# Designing a minibinder for an actinomycete HD domain-containing protein

The target was an HD domain-containing protein from Actinomycetes.

Target sequence: MHAHKLGVKPDPELLYLAAMFHDTGLLTPFSDVEQRFEVDGADHARKFLLDRGFSTATAETVWTAIALHTTPSIPDRMAPEIATTYLGVLTDVLGLGLDGLEPDQLGEILAVHPRGDFKNEFLRAYVDGLKNRPETTNGTVNSDVLEHFIPGFQRMTTVERIVGSPWPS

Starting binder sequence: GWTLRSFVSSPNRAFIIPLFRAFMDDDDDDDDEIVEKALKKNKDISKKIVKKLLKENGLEDIDIENMDSDDLGELMIKILMIEAQ

All structures and binding outcomes described here were computed rather than measured.

## The binder's three helices

The first mutant, A22D/K41N, was predicted to be neutral, so the starting design remained the baseline. In binder helix 1, A22 had no stable contact, and its replacement only grazed target K5. In helix 2, K41 lay against target P12, which the shorter asparagine merely brushed. Both positions appeared to be peripheral.

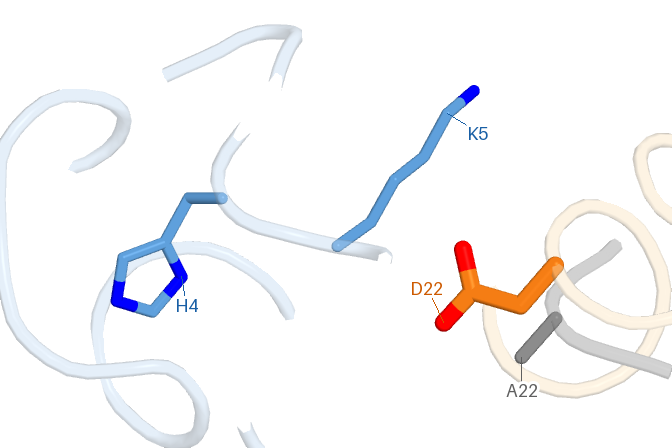
A22D near target H4 and K5, with the old side chain in gray, the new one in orange and target residues in blue. The close-ups each come from a single predicted structure, whose polar contacts are dashed; some don't hold up in repeat predictions, and the text doesn't count them.

F7N/S9N/P11K/R21W, all in helix 1, was expected to reduce affinity and was dropped. Binder F7 had rested on target D23, T24 and L27, and P11 on target A19 and M20. Their polar replacements held no stable contacts, and the binder shifted position. Positions 9 and 21 had touched the target only lightly, so losing the nonpolar packing at 7 and 11 was the likelier cause.

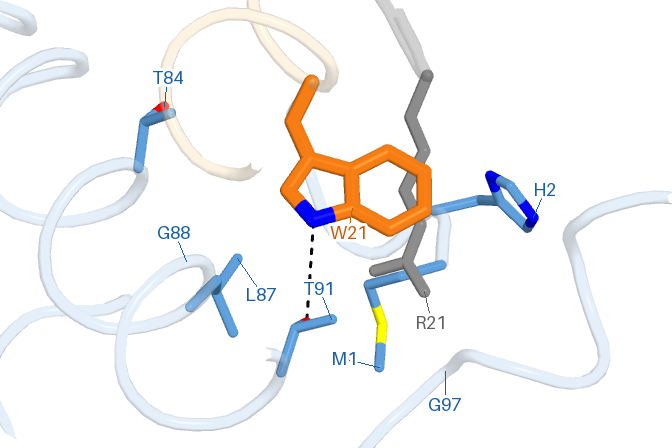
R21W with target T84, L87, G88, T91 and G97.

For L80I/E83D, in helix 3, the predicted effect was negative, and the baseline stood. Isoleucine met the same aromatic target residues as leucine had (F21, F30 and F48), while shortening binder E83 removed only a faint contact with target R52. Some packing was also lost near the binder's N-terminus, but the contacts offered no clear explanation.

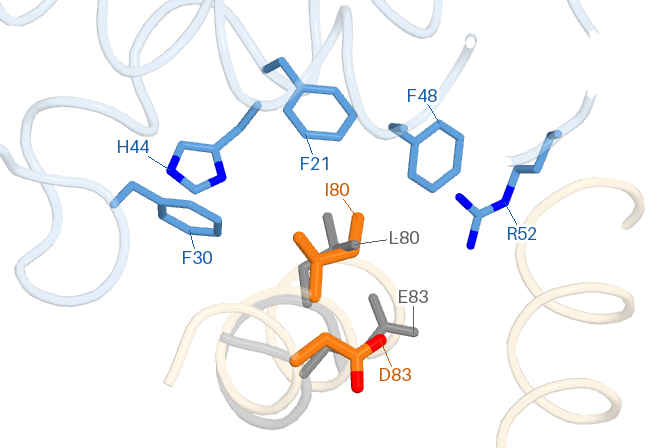
L80I/E83D with target F21, F30, H44, F48 and R52.

## The N-terminal loop and nearby helices

G1S/T3S was predicted to leave affinity about the same and was not kept. Serine retains threonine's hydroxyl, and binder position 3 preserved both of its hydrogen bonds to target E121. Binder S1 added a backbone hydrogen bond to target R124, without a net benefit.

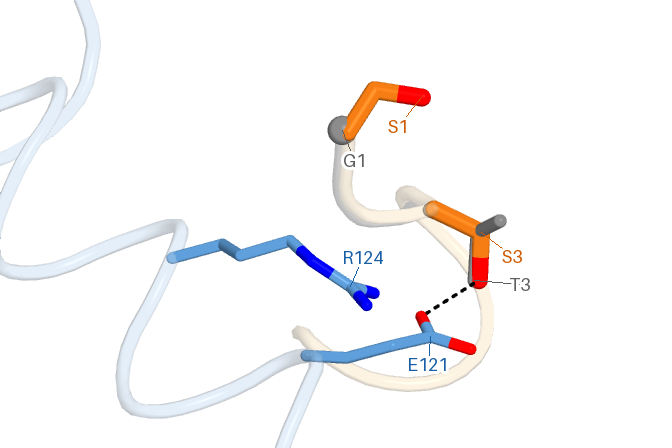
G1S/T3S beside target E121 and R124.

S6Q/I17D/L39E/I49P brought a large predicted loss and was discarded. In the baseline, binder S6 hydrogen-bonded to target E121, while I17 lay against target T91, L39 against V112, and I49 against Y16 and L17. The mutant could not be placed reliably on the target, so its contacts were unknown. Two hydrophobic contact residues had become acids, and proline, which lacks a backbone NH, may have disrupted helix 2.

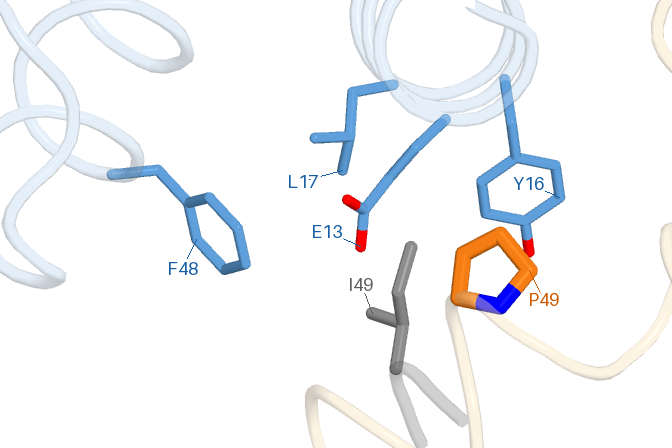
I49P, overlaid on the baseline's pose, with target E13, Y16, L17 and F48.

W2L/F7L/R13Q/S46F was predicted to be strongly deleterious and was set aside. Binder R13, in helix 1, had formed a salt bridge with target D92 and hydrogen bonds to the backbone of target H113 and P114. The shorter, uncharged glutamine kept none of these. The leucines at binder positions 2 and 7 still reached target L27, while F46 replaced a hydrogen bond to target Y16 with packing on Y16 and M20. The whole binder moved, plausibly because R13 had anchored it, although all four substitutions could have contributed.

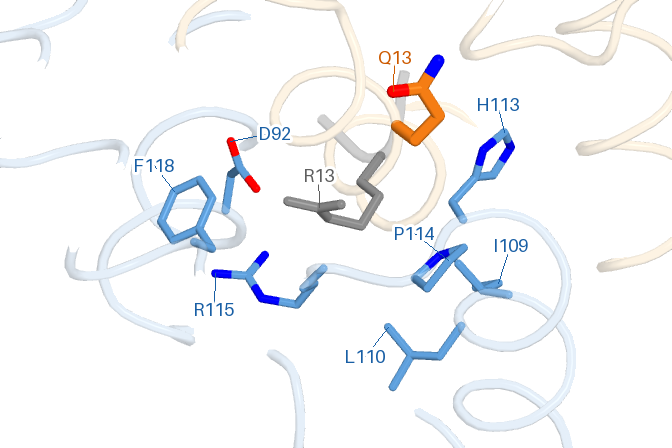
R13Q with target D92, H113, P114 and R115.

## Helix 1 and the surfaces around target A19 and Q105

The predicted effect of P11I/A14M was neutral, leaving the baseline unchanged. Binder I11 covered target A19 and M20 as proline had. M14 kept alanine's contacts with target G88 and V89 and extended to A19 and H22. There was apparently room for larger side chains, but filling it in this way earned nothing.

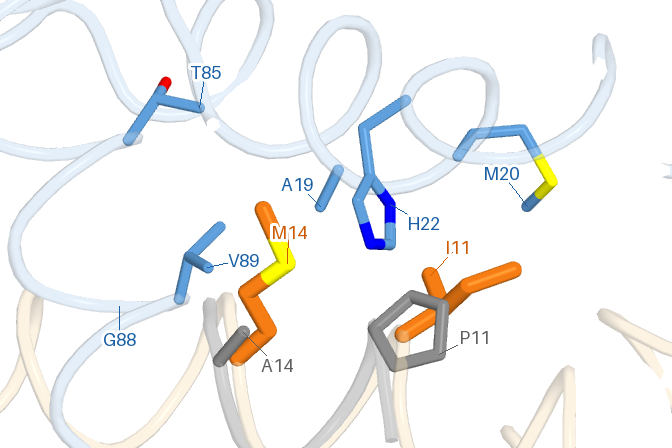
P11I/A14M with target A19, M20, H22, G88 and V89.

A14V/V35L was expected to enhance affinity and became the new baseline. Binder V14 stayed against target G88 and V89 and added A19 and D92. In helix 2, L35 kept valine's contacts with target Q105 and E108 and also reached I109. Modest hydrophobic growth may have improved the fit, with compact valine perhaps suiting position 14 better than flexible methionine. Neither substitution was tested alone, so the credit belonged to the pair.

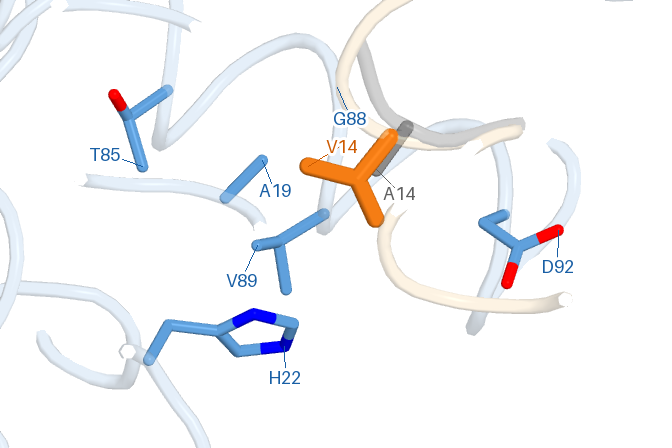
A14V with target A19, H22, G88, V89 and D92.

## The target's N-terminal region and L101

F15L/D25N gave a predicted loss against this baseline and was not retained. The ring of binder F15 had spanned target P12, L15 and Y16, whereas leucine reached only the last two. In the loop after helix 1, binder D25 had hydrogen-bonded to target H4, and asparagine made no lasting contact. Either the reduced packing or the missing polar contact could have been responsible.

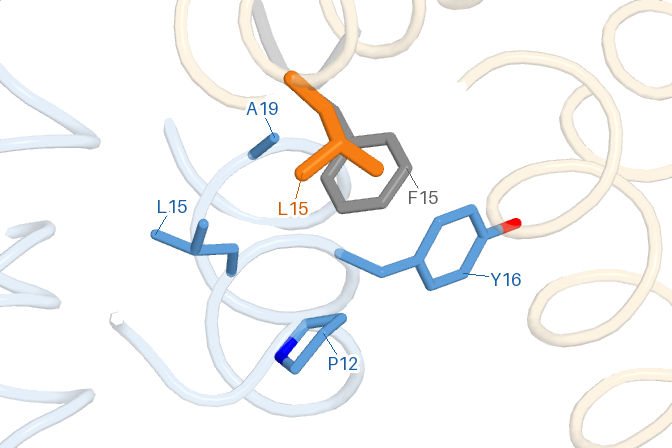
F15L with target P12, L15, Y16 and A19.

S6D/F20Y was predicted to be neutral, and the baseline was kept. Binder position 6 lost its hydrogen bond to target E121, as might be expected when an acid is placed near another acid, yet the mutant tolerated this. At binder position 20, tyrosine lay against target L101 and Q105 just as phenylalanine had.

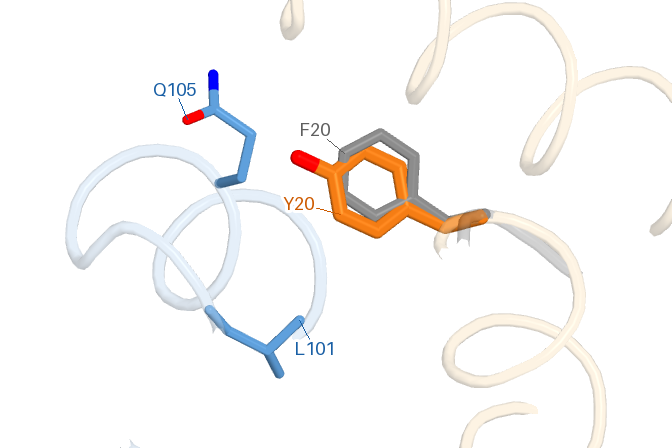
F20Y beside target L101 and Q105.

## Around target D92 and M20

F7L/R13A/P18H/I77W was expected to reduce affinity sharply and was rejected. Alanine at binder position 13 lost the salt bridge to target D92 and the backbone hydrogen bonds, and L7 retained only target L27. The other substitutions added contacts: binder H18 hydrogen-bonded to target T91, and W77, in helix 3, spread over target M20, T24, F30 and H44 where isoleucine had made only glancing contact. These additions evidently did not compensate, and their bulk may itself have been unfavorable.

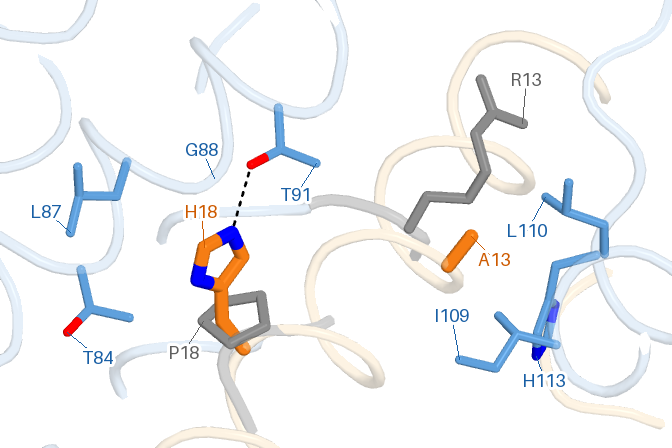
R13A/P18H with target T84, L87, G88, T91, I109, L110 and H113.

With R13Y/F15Y/I77F/M81D, the predicted effect was strongly negative, so the baseline stood. Binder Y13 filled much of arginine's site, touching target D92, I109, L110, H113 and R115, but made neither the salt bridge nor the backbone hydrogen bonds. Binder Y15 kept phenylalanine's contacts, and F77 settled against target M20 and T24. M81D put a charge where methionine had covered target P29 and F30, and most of that contact disappeared. The result suggested that bulk could not replace arginine's polar interactions, though the helix 3 substitutions might also have mattered.

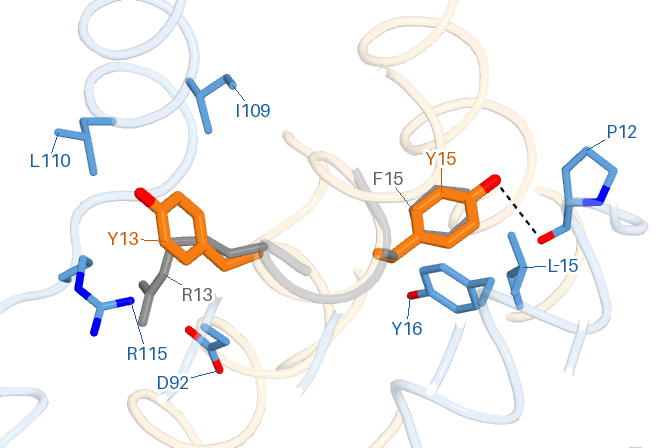
R13Y/F15Y with target P12, L15, Y16, D92, I109, L110 and R115.

P11Q/P18A/D31H/L80V was predicted to be beneficial and was adopted as the baseline. Binder Q11 kept proline's packing against target M20 and added hydrogen bonds to target H22 and the backbone of A19 and M20. Glutamine's amide can both donate and accept hydrogen bonds, which may explain why it suited a site where isoleucine had only packed and lysine had made no stable contact.

In the same mutant, binder A18 touched target L15 instead of T84 and G88, and removing two prolines may have made helix 1 more regular. Binder H31 gave up aspartate's hydrogen bond to target Q105, while V80 stayed against target F21 and F48 and exchanged H44 for F30. The gain could not be assigned to any one substitution.

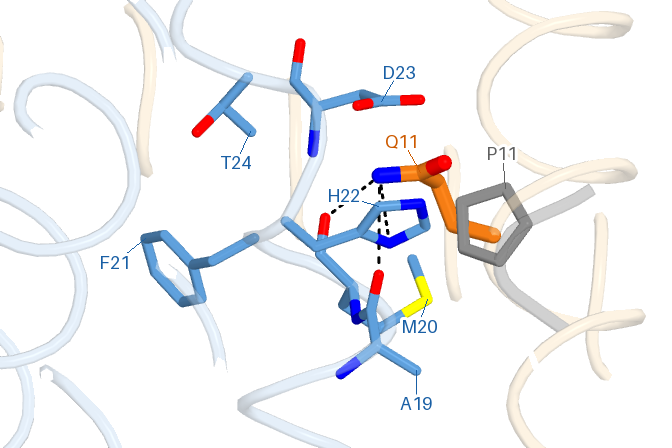
P11Q with target A19, M20, F21, H22, D23 and T24.

## Helix 1 beside target T91

S10G/R21Q made no appreciable difference to predicted affinity and was not carried forward. Glycine removed the packing of binder S10 against target F118. In this baseline, binder R21 lay along target L87 and G97 and hydrogen-bonded to T91 and the backbone of L96. Glutamine kept only the bond to T91, suggesting that the other contacts contributed little.

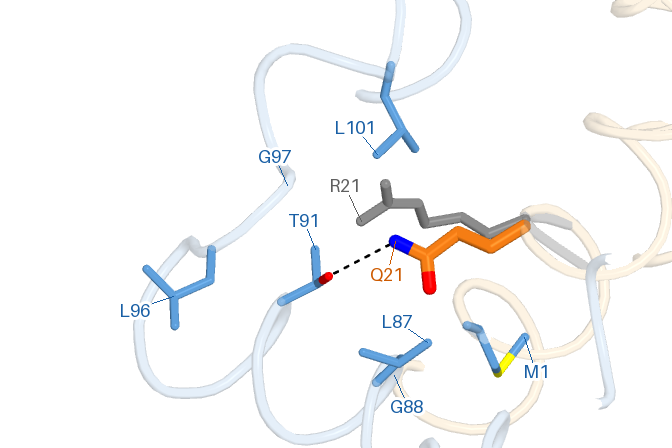
R21Q with target L87, T91, L96 and G97.

I17V/R21Y was predicted to be neutral, and the baseline remained in place. The smaller valine at binder position 17 kept target T91 but no longer reached D92 or I109. Binder Y21 exchanged arginine's contacts for a hydrogen bond to the backbone of target G97 and packing against G100. Position 21 thus seemed to accommodate quite different side chains.

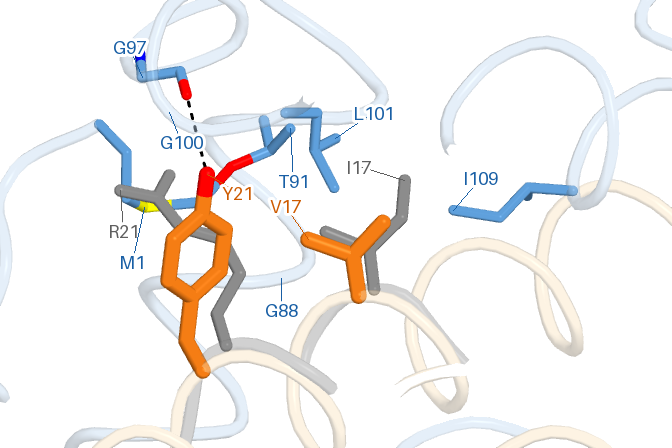
I17V/R21Y with target T91, G97, G100, L101 and I109.

## What the target wants from a binder

The best design combined A14V/V35L with P11Q/P18A/D31H/L80V. It had a confidently modelled interface and was predicted to bind better than the starting design.

Final binder sequence: GWTLRSFVSSQNRVFIIALFRAFMDDDDDDHDEILEKALKKNKDISKKIVKKLLKENGLEDIDIENMDSDDLGELMIKIVMIEAQ

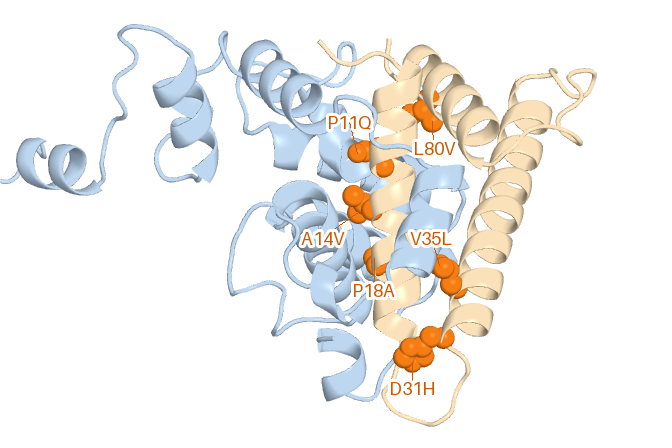
The final complex, with the target in pale blue, the binder in pale orange and the side chains that differ from the start as orange spheres.

The predictions favored an interface built on binder helix 1, with arginine at position 13 bridging to target D92 and bonding to the backbone of H113 and P114. Every mutant that replaced this arginine had a large predicted loss, although each carried other substitutions too. Nearby, the preferred combination had glutamine at 11 for hydrogen bonding around target A19, M20 and H22, compact valine at 14 against G88 and V89, and alanine at 18. Aromatic side chains were retained at binder position 7, against target D23, T24 and L27, and at 15, against target L15 and Y16.

Helices 2 and 3 supplied hydrophobic support. The favored design placed leucine at 35 against target I109, isoleucine at 49 against Y16 and L17, valine at 80 among F21, F30 and F48, and methionine at 81 against P29 and F30. Binder positions 1, 3, 6, 10, 20, 21, 22 and 41 tolerated at least one alternative.

The predictions disfavored mutants that put charges at hydrophobic contact positions, introduced proline into helix 2, or removed the rings at 7 and 15. Added contacts alone were a poor guide, since larger side chains at 14 and 77 touched more of the target in mutants with no predicted gain.